Biochemist: The target is a type I restriction enzyme HsdR N-terminal domain-containing protein from Saprospiraceae, possibly just one domain of it: MPLVFDLLPFARQLDFKYVNGEQRLFDLTRKTYLKVSPEEIVRQSLILKLVNDFSFPISRMKSEYEIYNNQLVKRIDLLIYNRKGMPLMIIETKAPSIKLNQKAIDQVVFYNNVIFAPWLMVANGSEALLASIDFETGKTTEFFEFPNNLNKL

The starting design is a 90-residue minibinder: SLEEKIKKAVEALKKLIEAVLNGASAEEIKKAILDFFKAQKGVPDEDVDFNGVTEKDIRFIVDQANFAMQGKNDEESREKLKRILEILNQ

Co-folded model of the target and the binder:
């Protein structure tokens, strides 16, 4: 069952502007204005939540991290790093209309075969699926509450 | 001791860089990454910088290892890895 993970308050704080009559959205990680999309709104809202609620620095975040799995290029929406320079969490964002299920988190587990992040998350702006992986035992643990100590992990 | 834990982490990091530079297999690079992760676990966060090699440099090394596991490499990144390895060998 997904946990409640409401990004709406942060969506209201996003930096939008018009460029040549088209609405653009500021990307905090790349310091540039991007084309607006439902998924991008969720992603930028999540970045704001990480900064504001967890004091997580933008400098330890990477958007659209490329991986190559069987010669297919995939992009992880957001990868965050711990204070030691290692991957901490892979985050996949979905449009608000997309219902989250176990297949979404299983897909992120598959991508993690080349990243080795101990935390995995899928979020759609109102709910999230959250899991951790212990690489020594191979065990995956699903979480129904967001860890308040994320920045200290 | 803390100094022994730092030495182990530095040696694991050197081996990871060498595996990438020597074109080691994906399995060998994966092992080197996990070995470094285990060694670094024993080093407190405030001691993460190794002889002038910073958290940002470590992030770069791990990213390059992940790209190398996927068959991706470029010359500019290789030169930076060589410079970091030279620092670690001092």
């Amino acid at each position: 069952m997904p946990l409640v993970f409401d990004l709406l308050p942060f969506a209201r704080q996003l930096d939008f502007k018009y460029v040549n009559g088209e609405q653009r959205l500021f990307d905090l990680t790349r310091k540039t204005y991007l084309k607006v999309s439902p998924e991008e709104i969720v992603r930028q809202s999540l970045i704001l939540k990480l900064v504001n609620d967890f004091s997580f620095p933008i400098s330890r975040m990477k958007s659209e991290y490329e991986i190559y799995n069987n010669q297919l290029v995939k992009r992880i929406d957001l990868l965050i790093y711990n204070r030691k320079g290692m991957p901490l969490m892979i985050i996949e964002t979905k449009a608000p209309s997309i219902k989250l299920n176990q297949k979404a988190i299983d897909q992120v587990v598959f991508y993690n075969n080349v990243i080795f992040a101990p935390w995995l998350m899928v979020a759609n702006g109102s709910e999230a699926l959250l899991a951790s992986i212990d690489f020594e035992t191979g065990k995956t643990t699903e979480f129904f509450e967001f860890p308040n100590n994320l920045n200290k992990l | 001791s803390l100094e022994e834990k730092i030495k182990k982490a530095v040696e694991a990091l050197k081996k990871l860089i060498e595996a990438v530079l020597n074109g080691a297999s994906a399995e060998e690079i994966k092992k080197a990454i996990l070995d470094f992760f285990k060694a670094q676990k024993g080093v407190p966060d405030e001691d993460v910088d190794f002889n002038g090699v910073t958290e940002k440099d470590i992030r770069f090394i791990v990213d390059q290892a992940n790209f190398a596991m996927q068959g991706k490499n470029d010359e500019e990144s290789r030169e930076k890895l060589k410079r970091i390895l030279e620092i670690l060998n001092q």

How does it sit?

Structural biologist: Mainly on its second and third helices. Binder helix 2 covers target Met86 and Phe116, while helix 3 runs from target Lys84 and Gly85 past Tyr81, Tyr65 and Val114 to Tyr68. The binder loop between them meets target Arg83 and Lys84. Every structure here, and every gain, loss or tie, is computed rather than measured.

Biochemist: Would mutating binder Glu55 to Leu, Val62 to Met and Lys72 to Phe hurt binding?

Structural biologist: Yes, it's predicted to hurt. Glu55 lies against target Lys84 and Gly85, Val62 against Pro87, and Lys72 hydrogen-bonds to Tyr68. The variant cannot be placed reliably, so I can't describe its contacts or single out a mutation. The starting design remains our template, the best so far.

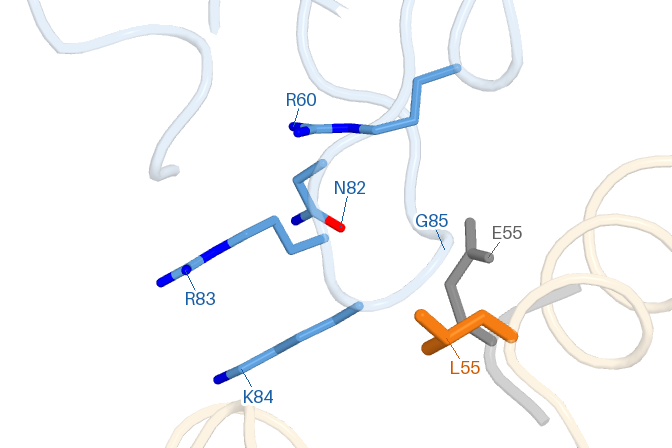
Binder Glu55 to Leu near target Arg83, Lys84 and Gly85, with the old side chain gray, the new one orange and target residues blue. These views use one predicted model apiece and draw its polar contacts as dashes; the discussion ignores those that don't recur across predictions.

Biochemist: Which way, if any, would Glu55 to Pro with Asp63 to Asn move binding?

Structural biologist: Sharply upward, in the prediction, and this becomes the template. Pro55 still touches target Lys84, and Asn63 keeps the hydrogen bond to Tyr81 but not to Tyr65. Binder Gln40 and Asp45 also lose polar links to Lys84, so the contacts don't explain the gain. Proline may steady the start of helix 3, or shedding negative charge may help.

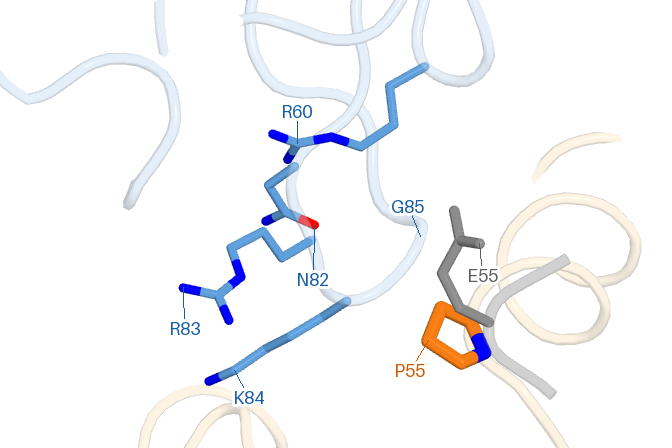
Binder Glu55 to Pro beside target Arg83, Lys84 and Gly85.

Biochemist: How does Val43 to Asp compare with the template?

Structural biologist: It probably underperforms. Binder Val43 hydrogen-bonds through its backbone to target Lys84, whereas Asp43 only grazes that residue. Binder Gln40 and Val48 lose their packing on Lys84 too, and Asp45 on Arg83. An acid near a lysine sounds attractive, but it seems to unsettle this loop.

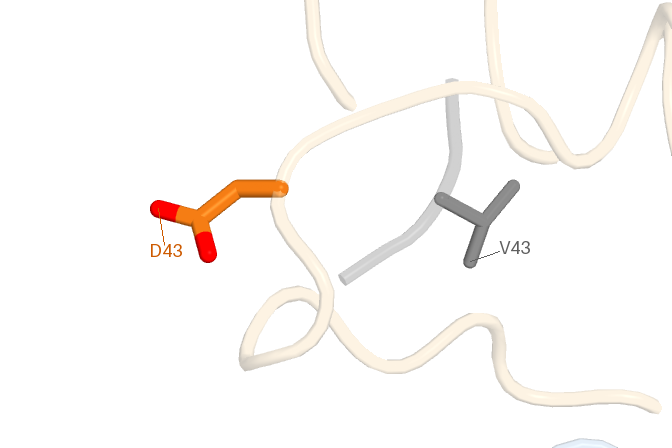
Binder Val43 to Asp, with the old binder laid onto the new pose and no target residue near enough to draw.

Biochemist: Does Phe37 to Arg impair binding?

Structural biologist: No, it improves predicted binding and joins the template. Phe37 rests on target Met86 and Pro87. Arg37 keeps the Met86 contact and hydrogen-bonds to the backbone of Pro87 and Phe116. Arginine likely suits this spot because its long stem can pack while its tip donates to backbone carbonyls. Binder Gln40 also regains its bond to the target Lys84 backbone.

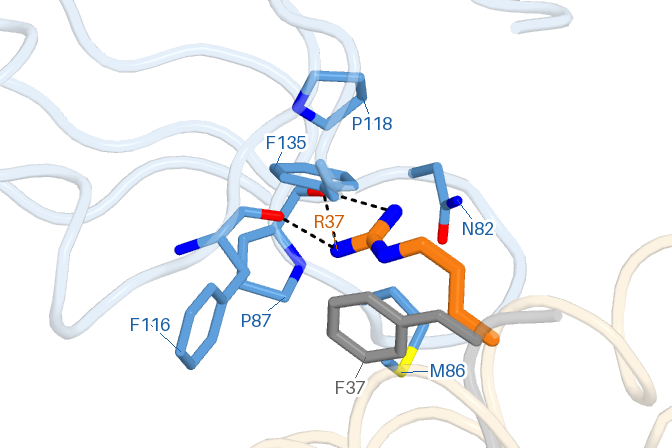
Binder Phe37 to Arg among target Met86, Pro87, Phe116 and Phe135.

Biochemist: Would Ile33 to Thr together with Arg37 to Lys hurt?

Structural biologist: Yes, it's expected to, so the template stands. Thr33 touches target Phe116 as isoleucine does, though with less hydrophobic surface. Lys37 keeps Met86 and the bond to the Phe116 backbone, but loses the bond to Pro87. Lysine may not span what arginine's branched tip can, although either mutation could be responsible.

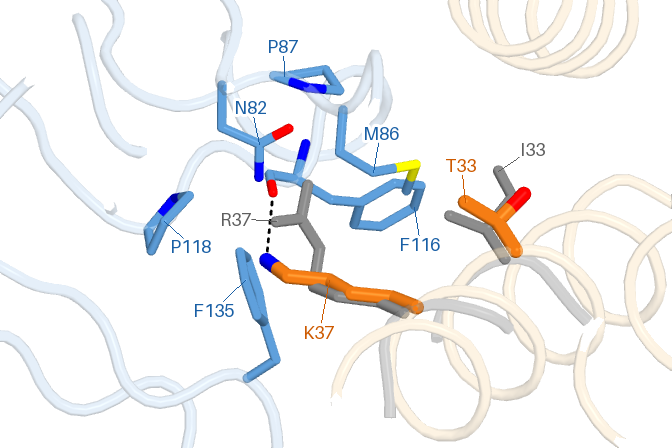
Binder Arg37 to Lys and Ile33 to Thr near target Met86, Pro87 and Phe116.

Biochemist: In what direction, if any, does Gln70 to Phe take it?

Structural biologist: Steeply downward, by the calculation. Binder Gln70 hydrogen-bonds to the backbone of target Tyr68 and nestles against Tyr68 and Val114. With phenylalanine, no dependable pose emerges. A ring cannot make that bond and may be too bulky, so we keep glutamine.

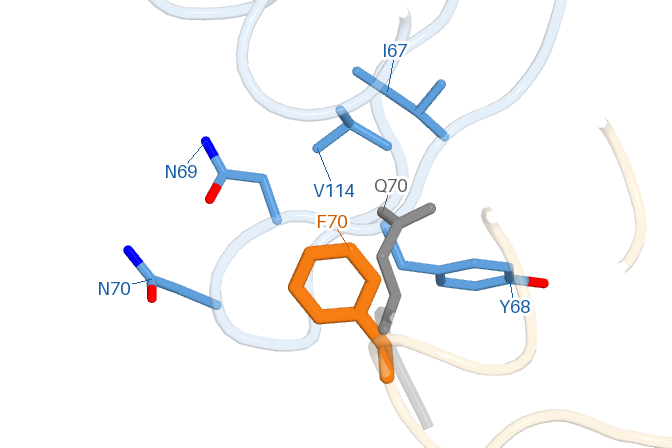
Binder Gln70 to Phe near target Ile67, Tyr68 and Val114.

Biochemist: How do Lys41 to Arg and Phe67 to Tyr fare against the template?

Structural biologist: They probably match it, and aren't carried forward. Either basic side chain at binder position 41 only brushes target Lys84, and either ring at 67 only skims Tyr65 and Glu66. These are conservative swaps at marginal contacts.

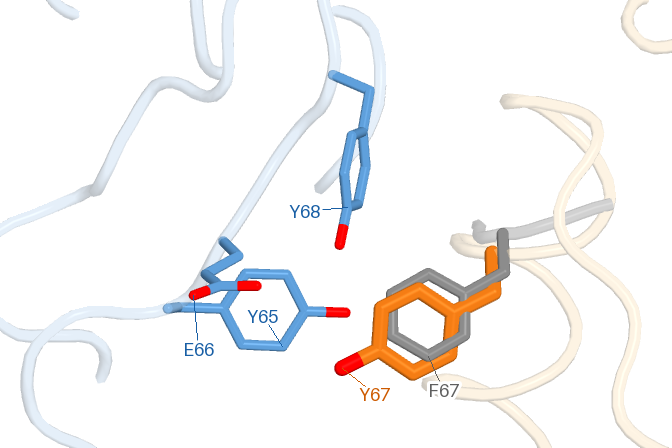
Binder Phe67 to Tyr beside target Tyr65, Glu66 and Tyr68.

Biochemist: Does combining Arg59 to Ser, Asn66 to Thr and Gln70 to Met impair binding?

Structural biologist: Yes, predicted binding is badly impaired, and the template stays. Binder Arg59 bonds to the backbone of target Ser59 and lies across Tyr81 and Gly85. Binder Asn66 touches target Val114, and Gln70 bonds to Tyr68. The variant's placement is too uncertain to read. Serine is short and methionine lacks an amide, so both backbone bonds are plausibly lost, but the causes can't be separated.

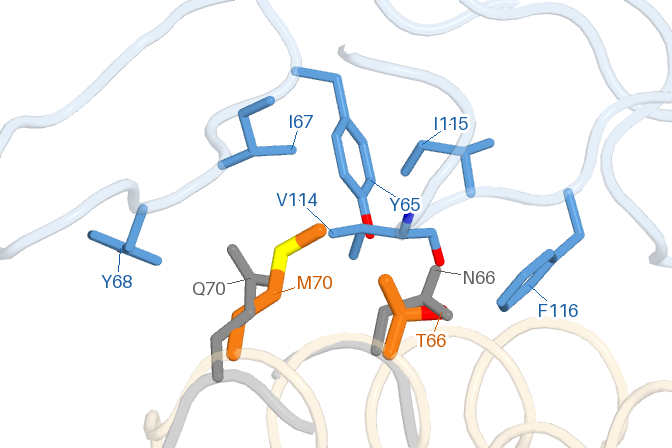
Binder Gln70 to Met and Asn66 to Thr, laid onto the earlier design's pose near target Tyr65, Tyr68 and Val114.

Biochemist: Would Phe67 to Tyr hurt on its own?

Structural biologist: No, likely no real effect. The tyrosine again makes only glancing contact with target Tyr65 and Glu66, and its hydroxyl finds no steady partner. The template keeps phenylalanine this round.

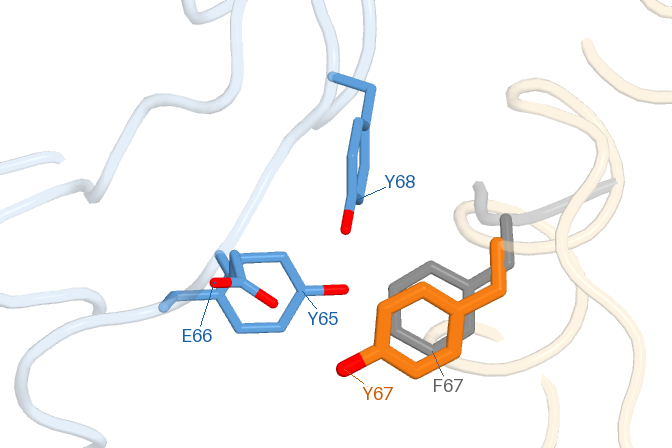
Binder Phe67 to Tyr near target Tyr65, Glu66 and Tyr68.

Biochemist: Which way would Arg59 to His with Lys72 to Asn move things?

Structural biologist: Far downward in the model, so neither is kept. His59 touches and hydrogen-bonds to target Tyr81, but loses arginine's hold on the Ser59 backbone and Gly85. Asn72 hardly reaches target Tyr68, which lysine leans on. Both replacements are shorter, and either loss of reach could matter.

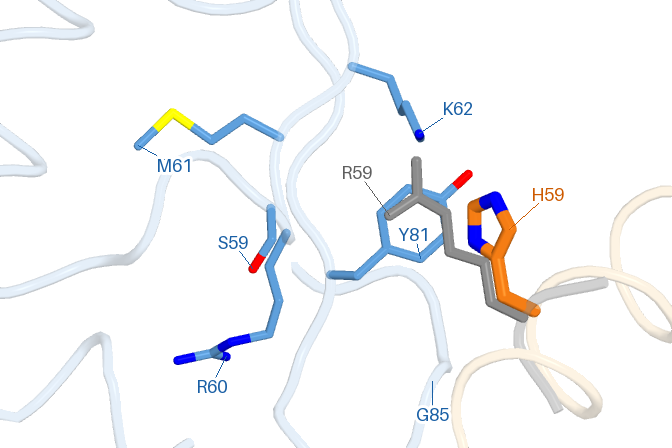
Binder Arg59 to His near target Ser59, Tyr81 and Gly85.

Biochemist: How does Glu3 to Lys compare?

Structural biologist: It probably matches the template, which stays unchanged. This position on binder helix 1 makes no lasting contact with the target, whichever charge it carries.

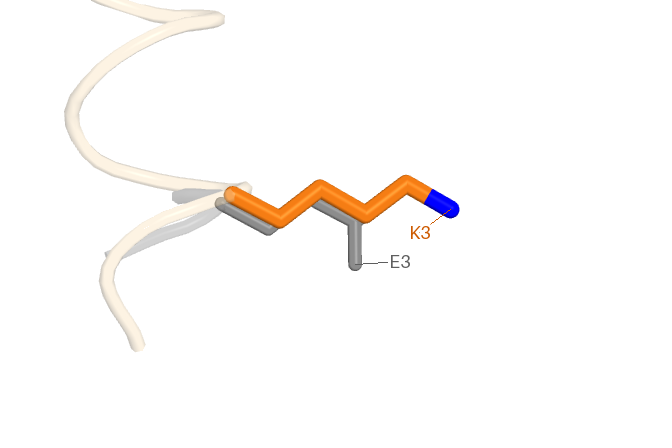
Binder Glu3 to Lys, with no target residue close enough to draw.

Biochemist: Do Asn63 to Leu and Phe67 to Met impair binding?

Structural biologist: No, predicted binding is left intact, though the pair isn't adopted. In the current template, binder Asn63 hydrogen-bonds to target Tyr65 and Tyr81. Leu63 gives up those bonds but still lies against Tyr65, and Met67 loses the ring's faint contacts. Hydrophobic packing may compensate, which suggests that those bonds are dispensable.

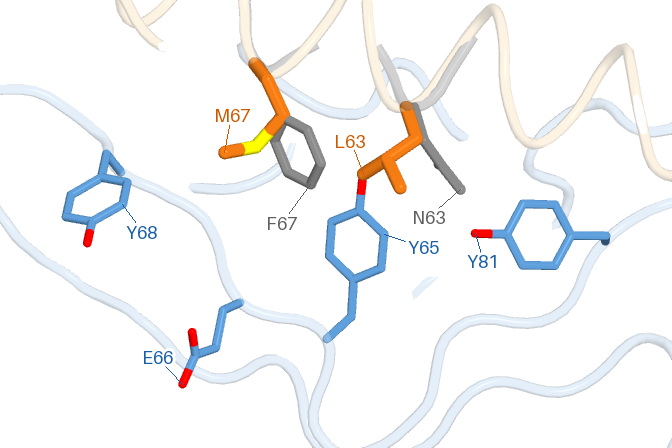
Binder Asn63 to Leu and Phe67 to Met near target Tyr65, Tyr68 and Tyr81.

Biochemist: Would Lys15 to Arg, Gln40 to Leu and Phe67 to Tyr together hurt?

Structural biologist: No, they should help, actually, and all three enter the template. Binder position 15 stays clear of the target. Leu40 loses glutamine's side-chain bond to target Lys84, keeps the backbone bond and packing there, and adds contact with Met86. Tyr67 now settles against target Tyr65 and Tyr68. Since that tyrosine alone is neutral, leucine meeting methionine is a plausible contributor, but no variant isolates it.

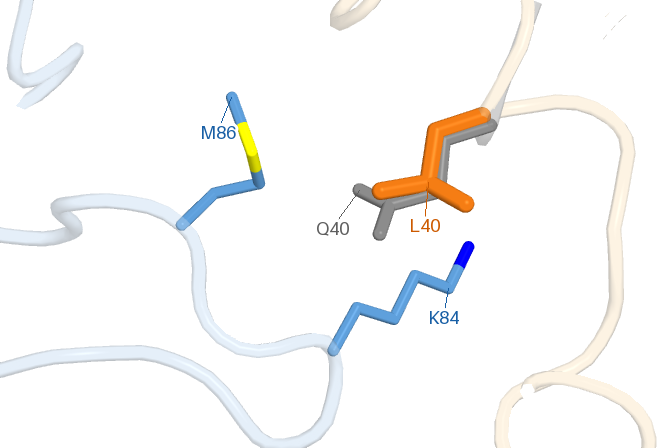
Binder Gln40 to Leu beside target Lys84 and Met86.

Biochemist: In what direction, if any, would Arg59 to Leu move binding?

Structural biologist: Downward, the prediction says, so arginine stays. Leu59 preserves the packing against target Tyr81 and Gly85 but cannot bond to the Ser59 backbone. Binder Tyr67 also slips off target Tyr68. With only this mutation present, it suggests that arginine's polar tip matters beyond its stem.

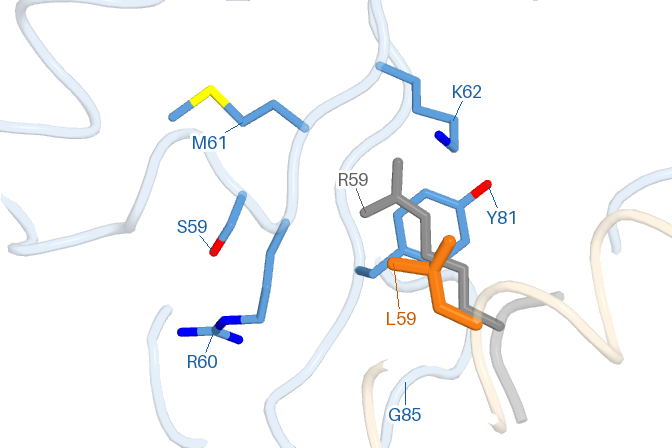
Binder Arg59 to Leu near target Ser59, Tyr81 and Gly85.

Biochemist: How do Lys41 to Asp, Ile58 to Trp and Tyr67 to Ile compare with the template?

Structural biologist: They probably underperform it by a wide margin. Asp41 gains a backbone bond to target Lys84, and Trp58 bonds to the Lys84 backbone, but isoleucine's packing on Gly85 is gone. Binder Ile67 loses target Tyr65 and Tyr68. Elsewhere, binder Arg37 leaves target Phe135, Pro55 leaves Arg83, and Val62 leaves Pro87. Tryptophan's bulk may pry the surfaces apart, though the mutations can't be disentangled.

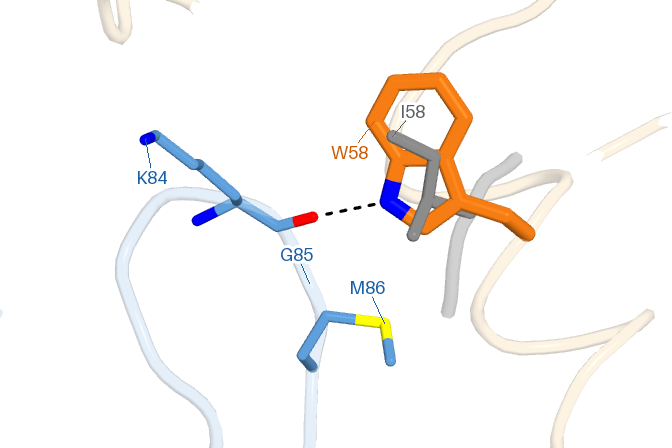
Binder Ile58 to Trp near target Lys84, Gly85 and Met86.

Biochemist: Which design comes out best overall?

Structural biologist: The one carrying Arg15, Arg37, Leu40, Pro55, Asn63 and Tyr67. It is predicted to bind far better than the start, with a confidently modelled interface. Its sequence is: SLEEKIKKAVEALKRLIEAVLNGASAEEIKKAILDFRKALKGVPDEDVDFNGVTPKDIRFIVNQANYAMQGKNDEESREKLKRILEILNQ

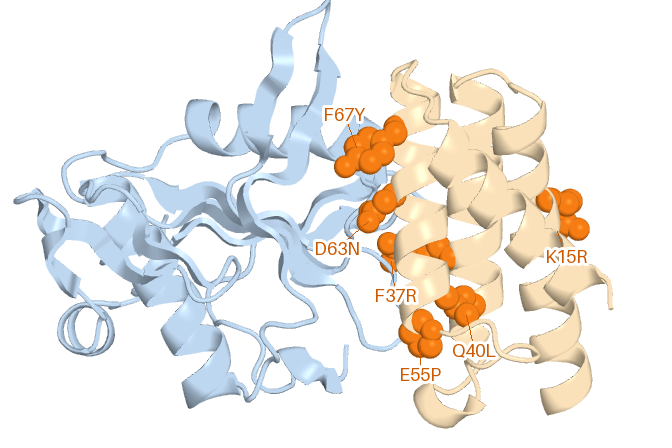
The final complex, with the target pale blue, the binder pale orange and side chains that differ from the start as orange spheres.

Biochemist: So what does this target want from a binder?

Structural biologist: The predictions favor long polar side chains that reach its backbone: binder Arg37 to target Pro87 and Phe116, binder Arg59 to target Ser59, and binder Gln70 to target Tyr68. Around these they favor hydrophobic packing, with binder Ile33, Leu34 and Met69 on target Phe116, Phe36, Leu40 and Val62 on Met86, and Ile58 on Gly85. Binder Val43 holds target Lys84 through its backbone, and Lys72 rests on target Tyr68.

Pro55 with an uncharged residue at 63 is favored as a pair, while position 67 looks more tolerant. The clearest things to avoid are aspartate at 43, leucine at 59 and phenylalanine at 70. On evidence from combined mutations only, the predictions also discourage shortening the side chains at 37 and 72 or adding bulk at 58.